The starting design is an antibody Fv modelled against the aggregation promoting factor surface protein of Lactobacillus, possibly a single domain of it.

Target sequence: MYLPQNEDLSLLFTALYTAHSGISNSQYRKYYGRLSASERAAKLWIAKRESGYNYHARNGKYYGRFQLDSSYLHGNYSVANQERTADRYVKGRYGSWAAAKRFWLAHNLY

Starting design: VH: EVQLVESGGGLVQPKGSLKLSCAASGFTFSDYDMNWVRQAPGKGLEWVARIFDKPLSYVTYYADSVKDRFTISRDDSQSMLYLQMNNLKTEDTAMYYCVRDMFAYWGQGTSVTVSS VL: DIQMTQSPASLSASVGETVTITCRASGNIDYGLAWFQQKQGKSPQLLVYNADSLKDGVPSRFSGSGSGTQYSLKINSLQPEDFGSYYCQHEGSERTTFGGGTKLEIK

Predicted complex (target, then binder):
Amino acid sequence: MYLPQNEDLSLLFTALYTAHSGISNSQYRKYYGRLSASERAAKLWIAKRESGYNYHARNGKYYGRFQLDSSYLHGNYSVANQERTADRYVKGRYGSWAAAKRFWLAHNLY
Amino acid sequence: EVQLVESGGGLVQPKGSLKLSCAASGFTFSDYDMNWVRQAPGKGLEWVARIFDKPLSYVTYYADSVKDRFTISRDDSQSMLYLQMNNLKTEDTAMYYCVRDMFAYWGQGTSVTVSS
Amino acid sequence: DIQMTQSPASLSASVGETVTITCRASGNIDYGLAWFQQKQGKSPQLLVYNADSLKDGVPSRFSGSGSGTQYSLKINSLQPEDFGSYYCQHEGSERTTFGGGTKLEIK
């Protein structure tokens, strides 16, 4: 990708954050590609709202792509741990990513 | 430092009742779902009950072995978790542990013995 | 509910040996599996979560592996402090279940 010379790199990095940013193709297939279309869409919707897909976002005790309680990550901030912990949290608490999105829409958090 | 301290265990007769308590400190108690797990003497771990936080309306789940006899509850203002145990049976004899969501933090347990 | 079948029920090994404990789930649990160590008279301690991730502070001689319905905990170079009981746990639904446990005795 060619970067324009006059753009603010902070704004450019924000504009380049996508669902594939910071994750390998094989990891994306593992954590998103195996989901049904509706579950994948809900998971990505939450990731966008919580962090803009950013695996390094920090807000107090909340960390990463899904803004999980950092105590759930046990000092492991890797892509794999964030994805697996988010999946387990959502399934245990809401049953599905679609249900988590519905909760988010009603409460502006999940 | 996260701390969970159970109390209220003891000796009770079959068909009796007992209420266990768990005092939580070192974290914002109201942010976390809570569990009870038990362990009969010389036996393995058995999950007993879960209660969700306020945004999920404190919804509860129970193991089939205790459903309709045990009631899990919480008081967020006092940072307390409870287990009301009714119609107790000898097979309810166990160490009872208070466990925070995601199971990384356990109390030391309180012992319940159900015997005639 | 998912049933967890843990084996062996008991195991004896010498210091320095490598041991493996297994856990089989009655249905696919993905990476929703944890391992706990319980020393006699103590509360369980989380060792491994998400099937293969070590909790902070757990020695690297412990490792978890597996997928689908088959999971293992491996302890390399067994140390005297490693004896005790080990439990697997399925977590990833509103209910959770533990395996039957493995008692590890050091010769």
């Amino acid at each position: 990708m060619y970067l324009p010379q006059n753009e603010d790199l902070s704004l450019l990095f924000t504009a380049l954050y996508t669902a594939h940013s910071g994750i390998s193709n094989s990891q994306y297939r593992k954590y998103y590609g195996r989901l049904s279309a509706s579950e994948r869409a809900a998971k990505l919707w939450i990731a966008k709202r919580e962090s803009g897909y950013n695996y390094h976002a920090r807000n107090g005790k909340y960390y990463g792509r899904f803004q999980l309680d950092s105590s759930y990550l046990h000092g492991n901030y890797s892509v794999a741990n964030q994805e697996r912990t988010a999946d387990r949290y959502v399934k245990g608490r809401y049953g599905s990513w679609a249900a988590a999105k519905r909760f988010w829409l009603a409460h502006n958090l999940y | 430092e996260v701390q969970l301290v159970e109390s209220g265990g003891g000796l009770v007769q079959p068909k009796g009742s007992l209420k266990l308590s768990c005092a939580a400190s070192g974290f914002t108690f109201s942010d976390y779902d809570m569990n009870w797990v038990r362990q009969a003497p010389g036996k393995g771990l058995e999950w007993v009950a879960r209660i969700f936080d306020k945004p999920l309306s404190y919804v509860t789940y129970y193991a089939d072995s205790v459903k309709d006899r045990f009631t899990i509850s919480r008081d967020d203002s006092q940072s307390m978790l409870y287990l009301q145990m009714n119609n107790l049976k000898t097979e309810d004899t166990a160490m009872y542990y208070c466990v925070r969501d995601m199971f990384a933090y356990w109390g030391q347990g309180t012992s319940v013995t159900v015997s005639s | 509910d998912i049933q967890m079948t843990q084996s062996p029920a008991s195991l004896s090994a010498s210091v320095g040996e490598t041991v493996t404990i297994t856990c089989r789930a009655s249905g696919n649990i993905d990476y929703g599996l944890a391992w706990f160590q319980q020393k006699q008279g103590k509360s369980p301690q989380l060792l491994v979560y998400n099937a293969d991730s070590l909790k902070d502070g757990v020695p690297s001689r412990f490792s978890g592996s597996g997928s689908g319905t088959q999971y293992s905990l491996k302890i390399n170079s067994l140390q005297p402090e490693d004896f005790g009981s080990y439990y697997c746990q399925h977590e990833g639904s509103e209910r959770t279940t533990f395996g039957g446990g493995t008692k590890l005795e050091i010769k």

Every structure and binding change here comes from computer prediction, not laboratory measurement. Numbering runs sequentially along each chain rather than following an antibody scheme. H: and L: mark the heavy and light chains, and residues without a prefix belong to the target.

The Fv sits on a largely helical surface rich in basic side chains. The heavy chain forms salt bridges with Lys61 and Arg93, rests against Tyr72, and reaches Tyr94 and Phe103. The light chain covers His74 and the helix running from Asn81 to Lys91, pairing acidic residues with Arg84, Arg88 and Lys91. Each variant is compared with the reference, the best design so far, which is initially the starting design.

## Variant 1: L:S53N

What happens when L:S53N puts an amide in place of a serine in CDR-L2?

Result: The variant is predicted to bind more weakly and is set aside. L:Ser53 only grazes Asn81. Asparagine also brushes Asn76 and Arg84 but forms no firm interaction, and these faint contacts do not explain the loss.

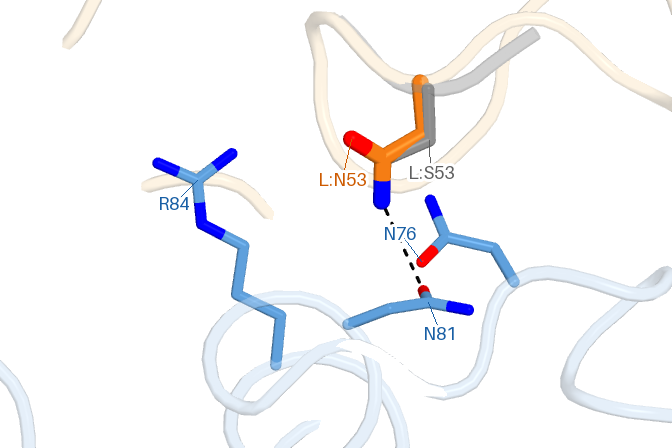
L:S53N beside Asn76, Asn81 and Arg84, with the old side chain in gray, the new one in orange and target residues in blue. The close-ups each come from a single predicted structure, whose polar contacts are dashed; the description keeps to bonds found in a majority of the models.

## Variant 2: H:D33E

How does H:D33E, which lengthens an acidic side chain in CDR-H1, affect binding?

Result: Predicted affinity decreases. H:Asp33 forms a salt bridge with Arg93, whereas glutamate hardly reaches it, and L:Asn50 also loses its hydrogen bond to Asn81. The extra methylene probably misplaces the carboxylate, so keeping the charge is not enough. Aspartate stays.

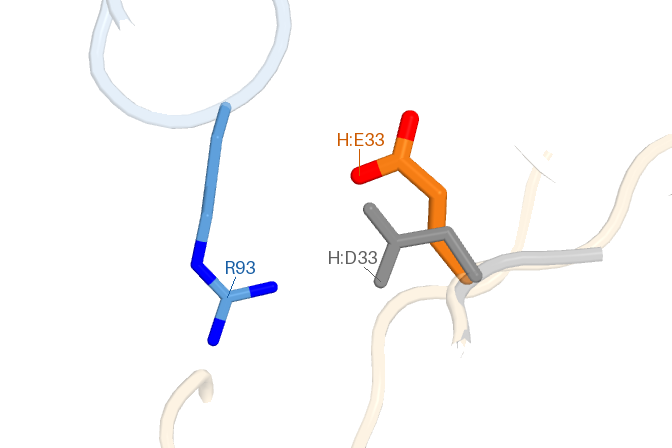
H:D33E and the target's Arg93.

## Variant 3: H:M102I

What follows from H:M102I, an exchange of hydrophobic residues in CDR-H3?

Result: The modelled interaction gets much weaker, and the complex can no longer be placed with confidence. H:Met102, which is retained, lies against Tyr72 and Arg88. Its flexible, unbranched chain may fit a space that isoleucine, branched near the backbone, cannot.

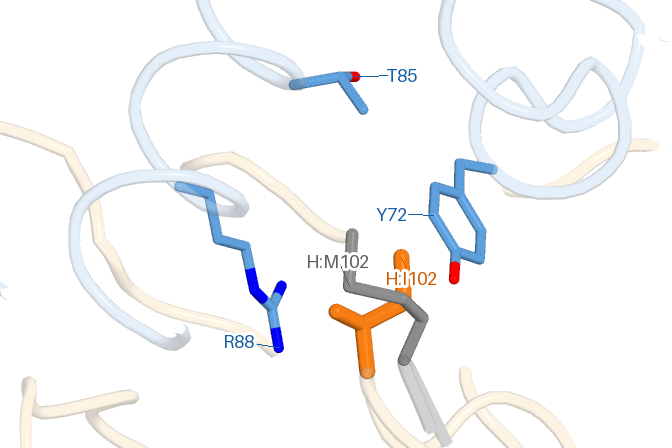
H:M102I with Tyr72, Thr85 and Arg88.

## Variant 4: H:Y32R

What does H:Y32R do by replacing a CDR-H1 ring with a positive charge?

Result: Predicted binding is far weaker, with no reliable pose to inspect. H:Tyr32 hydrogen-bonds to Lys61 and Asp69 and packs against Asp69 and Tyr72. Arginine could in principle pair with Asp69, but it lacks the aromatic ring and might be repelled by Lys61. The reference is unchanged.

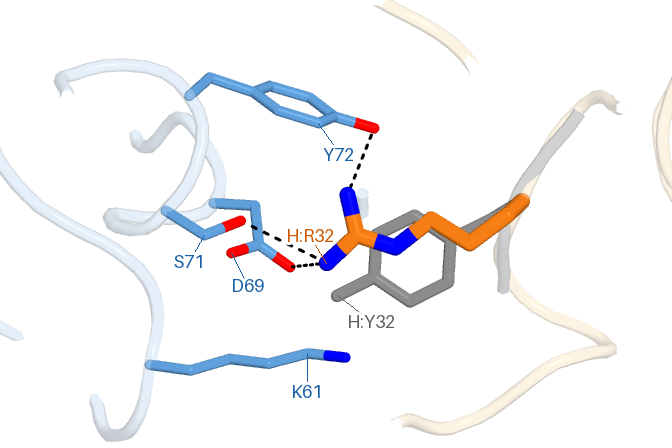
H:Y32R among Lys61, Asp69, Ser71 and Tyr72.

## Variant 5: H:D101Y

How does the design respond when H:D101Y swaps an acid for an aromatic residue in CDR-H3?

Result: It is predicted to bind more tightly and becomes the reference. H:Asp101 offers a hydrogen bond to Tyr72, while the new ring nestles against Tyr72 and Tyr89. Burying aromatic surface here seems to be worth more than that bond.

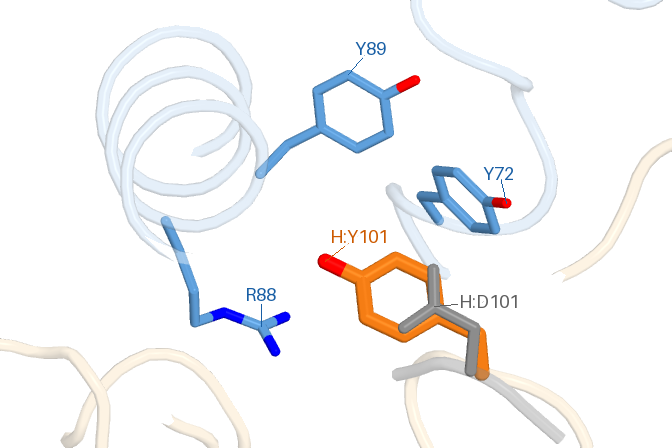
H:D101Y with Tyr72, Arg88 and Tyr89.

## Variant 6: H:Y32D

With H:Tyr101 in place, what is the effect of H:Y32D in CDR-H1?

Result: The modelled interaction gets weaker, so tyrosine stays. Aspartate still touches Tyr72 and hydrogen-bonds to it, but gives up the bonds to Lys61 and Asp69. It also brings its negative charge close to Asp69, which probably adds repulsion.

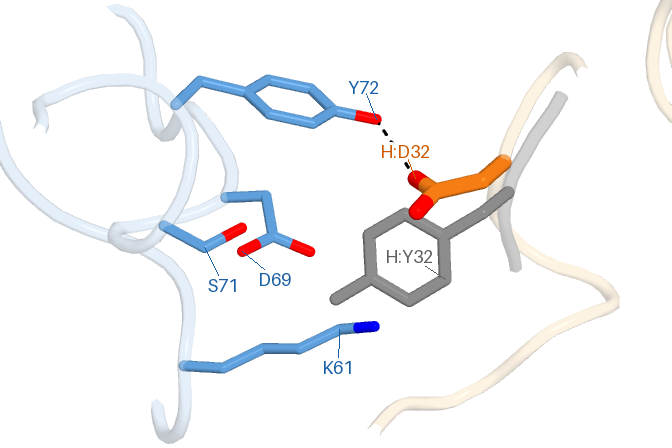
H:Y32D with Lys61, Asp69, Ser71 and Tyr72.

## Variant 7: L:S93D

What comes of adding a negative charge to CDR-L3 through L:S93D?

Result: Predicted affinity decreases sharply, and the pose becomes uncertain. L:Ser93 makes only glancing contact with Lys91 and Gly92, which leaves so large a loss unexplained. A neighbouring lysine evidently does not guarantee that an acid will help, and the mutation is dropped.

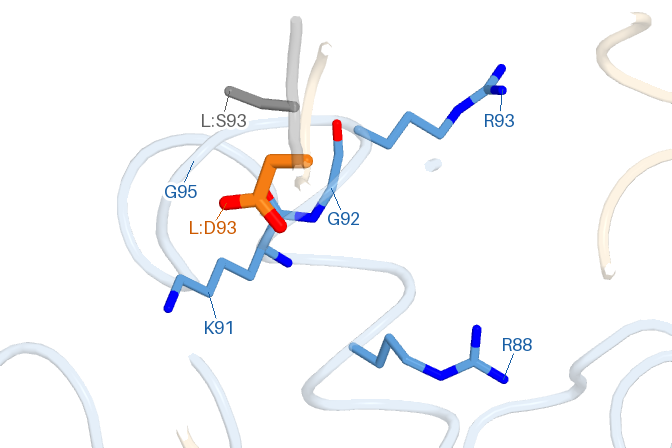
L:S93D overlaid on the reference pose, with Arg88, Lys91, Gly92, Arg93 and Gly95.

## Variant 8: L:S53R

How does a long, basic side chain fare in CDR-L2, as in L:S53R?

Result: This variant is expected to be a much weaker binder, and no dependable pose emerges. L:Ser53 skims Asn76 and Asn81 in the reference. Since asparagine also does worse, the position may favor a small residue, and arginine could additionally repel Arg84. Serine remains.

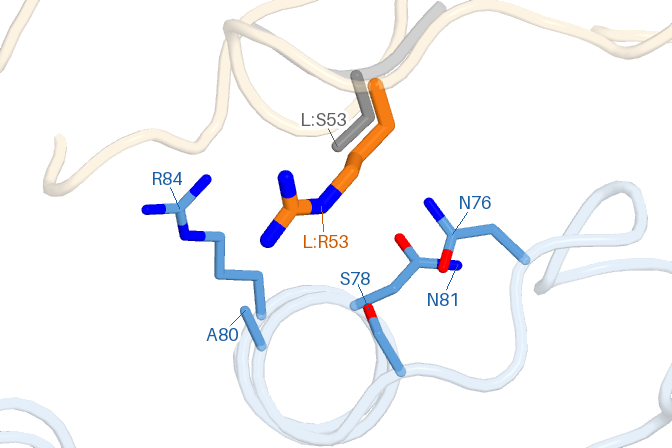
L:S53R near Asn76, Asn81 and Arg84.

## Variant 9: L:Y31K

What changes when L:Y31K turns a CDR-L1 tyrosine into lysine?

Result: Predicted binding is much weaker. L:Tyr31 lies against the target's Tyr31, Arg84 and Asp87, and hydrogen-bonds to Asp87. Lysine loses these contacts and sits near the like charge of Arg84. The pose shifts, and L:Asn50 lets go of Asn81. Lost packing and repulsion probably both contribute, and lysine is not kept.

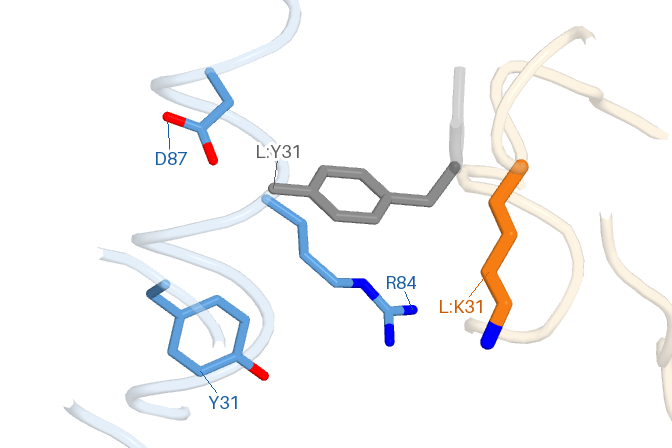
L:Y31K with the target's Tyr31, Arg84 and Asp87.

## Variant 10: L:Y31W

And what does tryptophan do at the same position, in L:Y31W?

Result: Predicted affinity increases, and this becomes the reference, carrying H:Tyr101 and L:Trp31. The indole keeps contact with the target's Tyr31 and Arg84 and extends to Lys30, although the Asp87 contacts are absent in this model. A broad, uncharged ring likely suits the long stems of these basic residues.

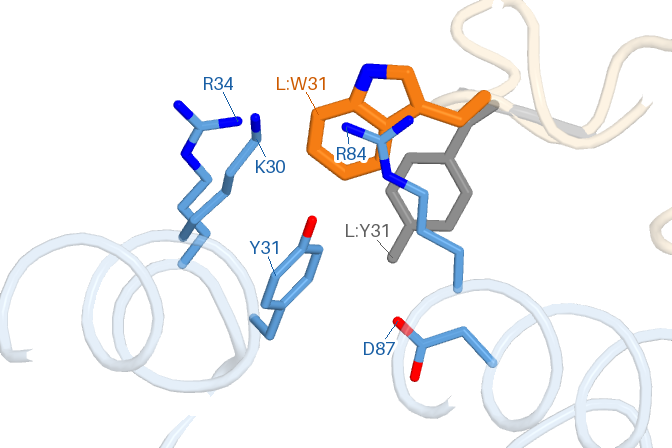
L:Y31W with the target's Lys30, Tyr31, Arg34, Arg84 and Asp87.

## Variant 11: L:N50H

What is the effect of L:N50H, which trades an amide for an imidazole in CDR-L2?

Result: Predicted binding is essentially unchanged, so the reference stands. L:Asn50 hydrogen-bonds to Asn81, Thr85 and Arg88, and through a backbone interaction to Arg84. Histidine keeps the bonds to Asn81 and Arg88 and leans on Arg84, Thr85 and Arg88, while L:Trp31 gains a bond to Asp87. These gains and losses appear to balance.

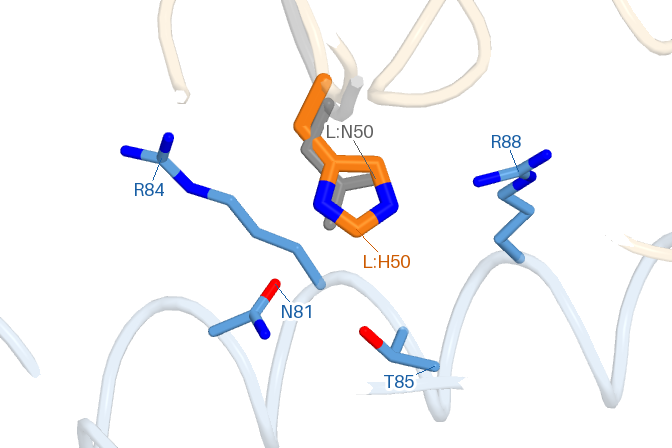
L:N50H with Asn81, Arg84, Thr85 and Arg88.

## Variant 12: L:N50I

How does the nonpolar substitution L:N50I compare?

Result: The variant is predicted to bind far more weakly and is discarded. Isoleucine touches Asn81, Arg84 and Arg88 but makes none of asparagine's hydrogen bonds. New bonds from L:Tyr49 to Asn81 and the Leu73 backbone do not compensate. Covering these polar groups without bonding to them is probably costly.

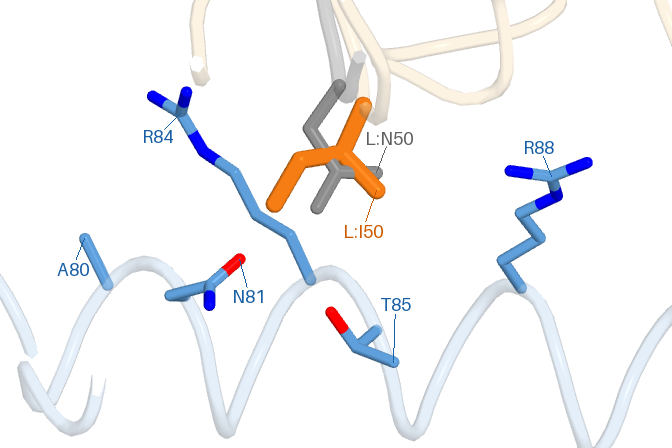
L:N50I with Asn81, Arg84, Thr85 and Arg88.

## Variant 13: L:N50E

What if L:N50E places an acid there?

Result: The modelled interaction gets much weaker, without a trustworthy pose, and asparagine stays. Arg84 and Arg88 might seem to invite a negative charge. However, asparagine and histidine can both donate and accept hydrogen bonds, whereas charged glutamate only accepts them, which may leave the network around Asn81 unsatisfied.

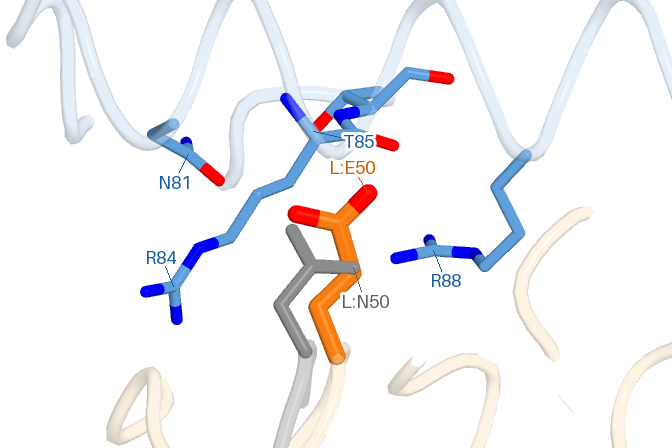
L:N50E overlaid on the reference pose, with Asn81, Arg84, Thr85 and Arg88.

## Variant 14: L:Y49F

What happens when L:Y49F removes a hydroxyl from the framework next to CDR-L2?

Result: Predicted affinity decreases. In the current reference, L:Tyr49 rests against His74 and hydrogen-bonds to Asn76. Phenylalanine touches His74 and Asn81 but cannot make that bond. Although L:Leu46 and L:Asp56 gain contacts with His74, the hydroxyl seems useful in this polar setting, and tyrosine is retained.

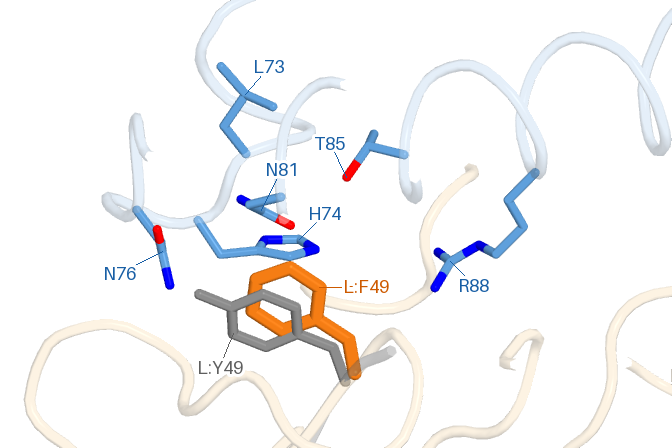
L:Y49F with His74, Asn76 and Asn81.

## Variant 15: H:Y32S

How does H:Y32S, a small hydroxyl-bearing replacement in CDR-H1, perform?

Result: It is expected to be a far weaker binder and is not adopted. Serine has no lasting contact with the target, and light-chain interactions with His74, Asn76 and Arg88 are lost too. Together with the arginine and aspartate variants, this suggests that the site needs both tyrosine's ring and the reach of its hydroxyl.

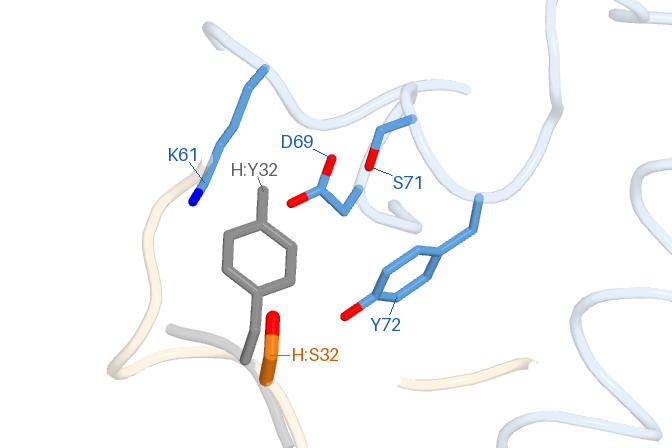
H:Y32S with Lys61, Asp69, Ser71 and Tyr72.

## Variant 16: L:S93N

What does a neutral amide do in CDR-L3, in L:S93N?

Result: Predicted binding is weaker, so serine stays. Where serine scarcely meets the target, asparagine hydrogen-bonds to the Gly92 backbone and touches Gly95. Meanwhile, L:Glu91 loses its salt bridge to Arg88. As perhaps with aspartate, a larger residue may disturb the loop at a cost that outweighs any local gain.

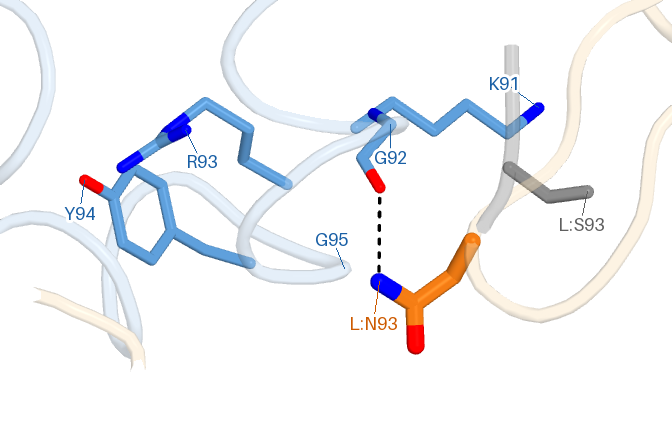
L:S93N with Lys91, Gly92 and Gly95.

## Variant 17: L:Y49W

What follows when L:Y49W enlarges the framework ring?

Result: The variant is predicted to bind more weakly and is set aside. Tryptophan keeps the His74 contact, reaches Arg88 and hydrogen-bonds to Thr85 instead of Asn76. Arg88, though, loses its contact with H:Met102 and its salt bridge with L:Glu91. The indole appears to displace established partners, which other new heavy-chain contacts do not offset.

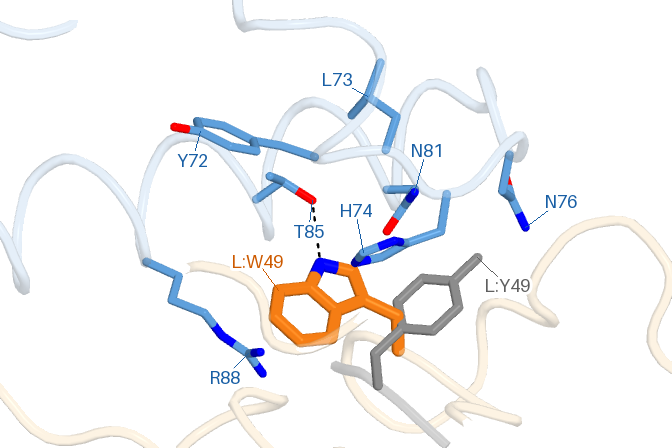
L:Y49W with His74, Asn76, Thr85 and Arg88.

## Variant 18: L:G92W

How does L:G92W, which replaces a CDR-L3 glycine with the largest side chain, affect binding?

Result: The modelled interaction gets stronger, and the mutation is kept. L:Gly92 only grazes the target, whereas tryptophan lies against Asp87, Arg88 and Lys91, apparently filling unused space along the helix. L:Trp31 also gains packing and a hydrogen bond with Asp87, although L:Tyr49 loses its bond to Asn76.

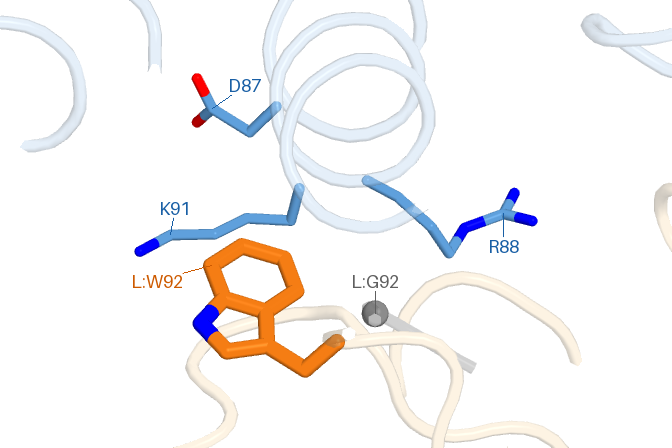
L:G92W with Asp87, Arg88 and Lys91.

## The final design

The best design overall combines H:D101Y, L:Y31W and L:G92W. It is predicted to bind much more tightly than the starting design, with a confidently modelled interface.

Final design: VH: EVQLVESGGGLVQPKGSLKLSCAASGFTFSDYDMNWVRQAPGKGLEWVARIFDKPLSYVTYYADSVKDRFTISRDDSQSMLYLQMNNLKTEDTAMYYCVRYMFAYWGQGTSVTVSS VL: DIQMTQSPASLSASVGETVTITCRASGNIDWGLAWFQQKQGKSPQLLVYNADSLKDGVPSRFSGSGSGTQYSLKINSLQPEDFGSYYCQHEWSERTTFGGGTKLEIK

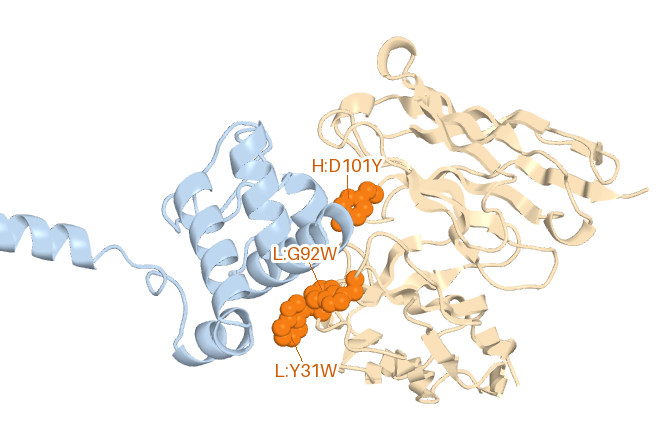
The whole final complex, with the target in pale blue, the binder in pale orange and the side chains that differ from the start as orange spheres.

## What this target wants from a binder

The predictions favor aromatic side chains at specific sites: tyrosine at H:101 against Tyr72, and tryptophans at L:31 and L:92 along the helix bearing Arg84, Asp87, Arg88 and Lys91. They also favor keeping H:Tyr32 between Lys61, Asp69 and Tyr72, flexible H:Met102 against Tyr72 and Arg88, and L:Tyr49 beside His74. Position L:50 does best with a neutral hydrogen-bonding residue, asparagine or histidine, facing Asn81 and Arg88.

Salt bridges surround these contacts. H:Asp33 and H:Asp53 pair with Arg93, H:Asp31 with Lys61, L:Asp52 with Arg84, L:Glu91 with Arg88, and L:Asp30 now with Arg34. Of these positions only H:33 is varied, and there the shorter acid is preferred.

The models argue against positive charges at H:32, L:31 and L:53, but also against acids at H:32, L:50 and L:93, despite the basic surface. They disfavor isoleucine at H:102 or L:50, and larger replacements for the serines at L:53 and L:93. Added bulk is predicted to help where it fills open space and leaves the existing network around Arg88 intact.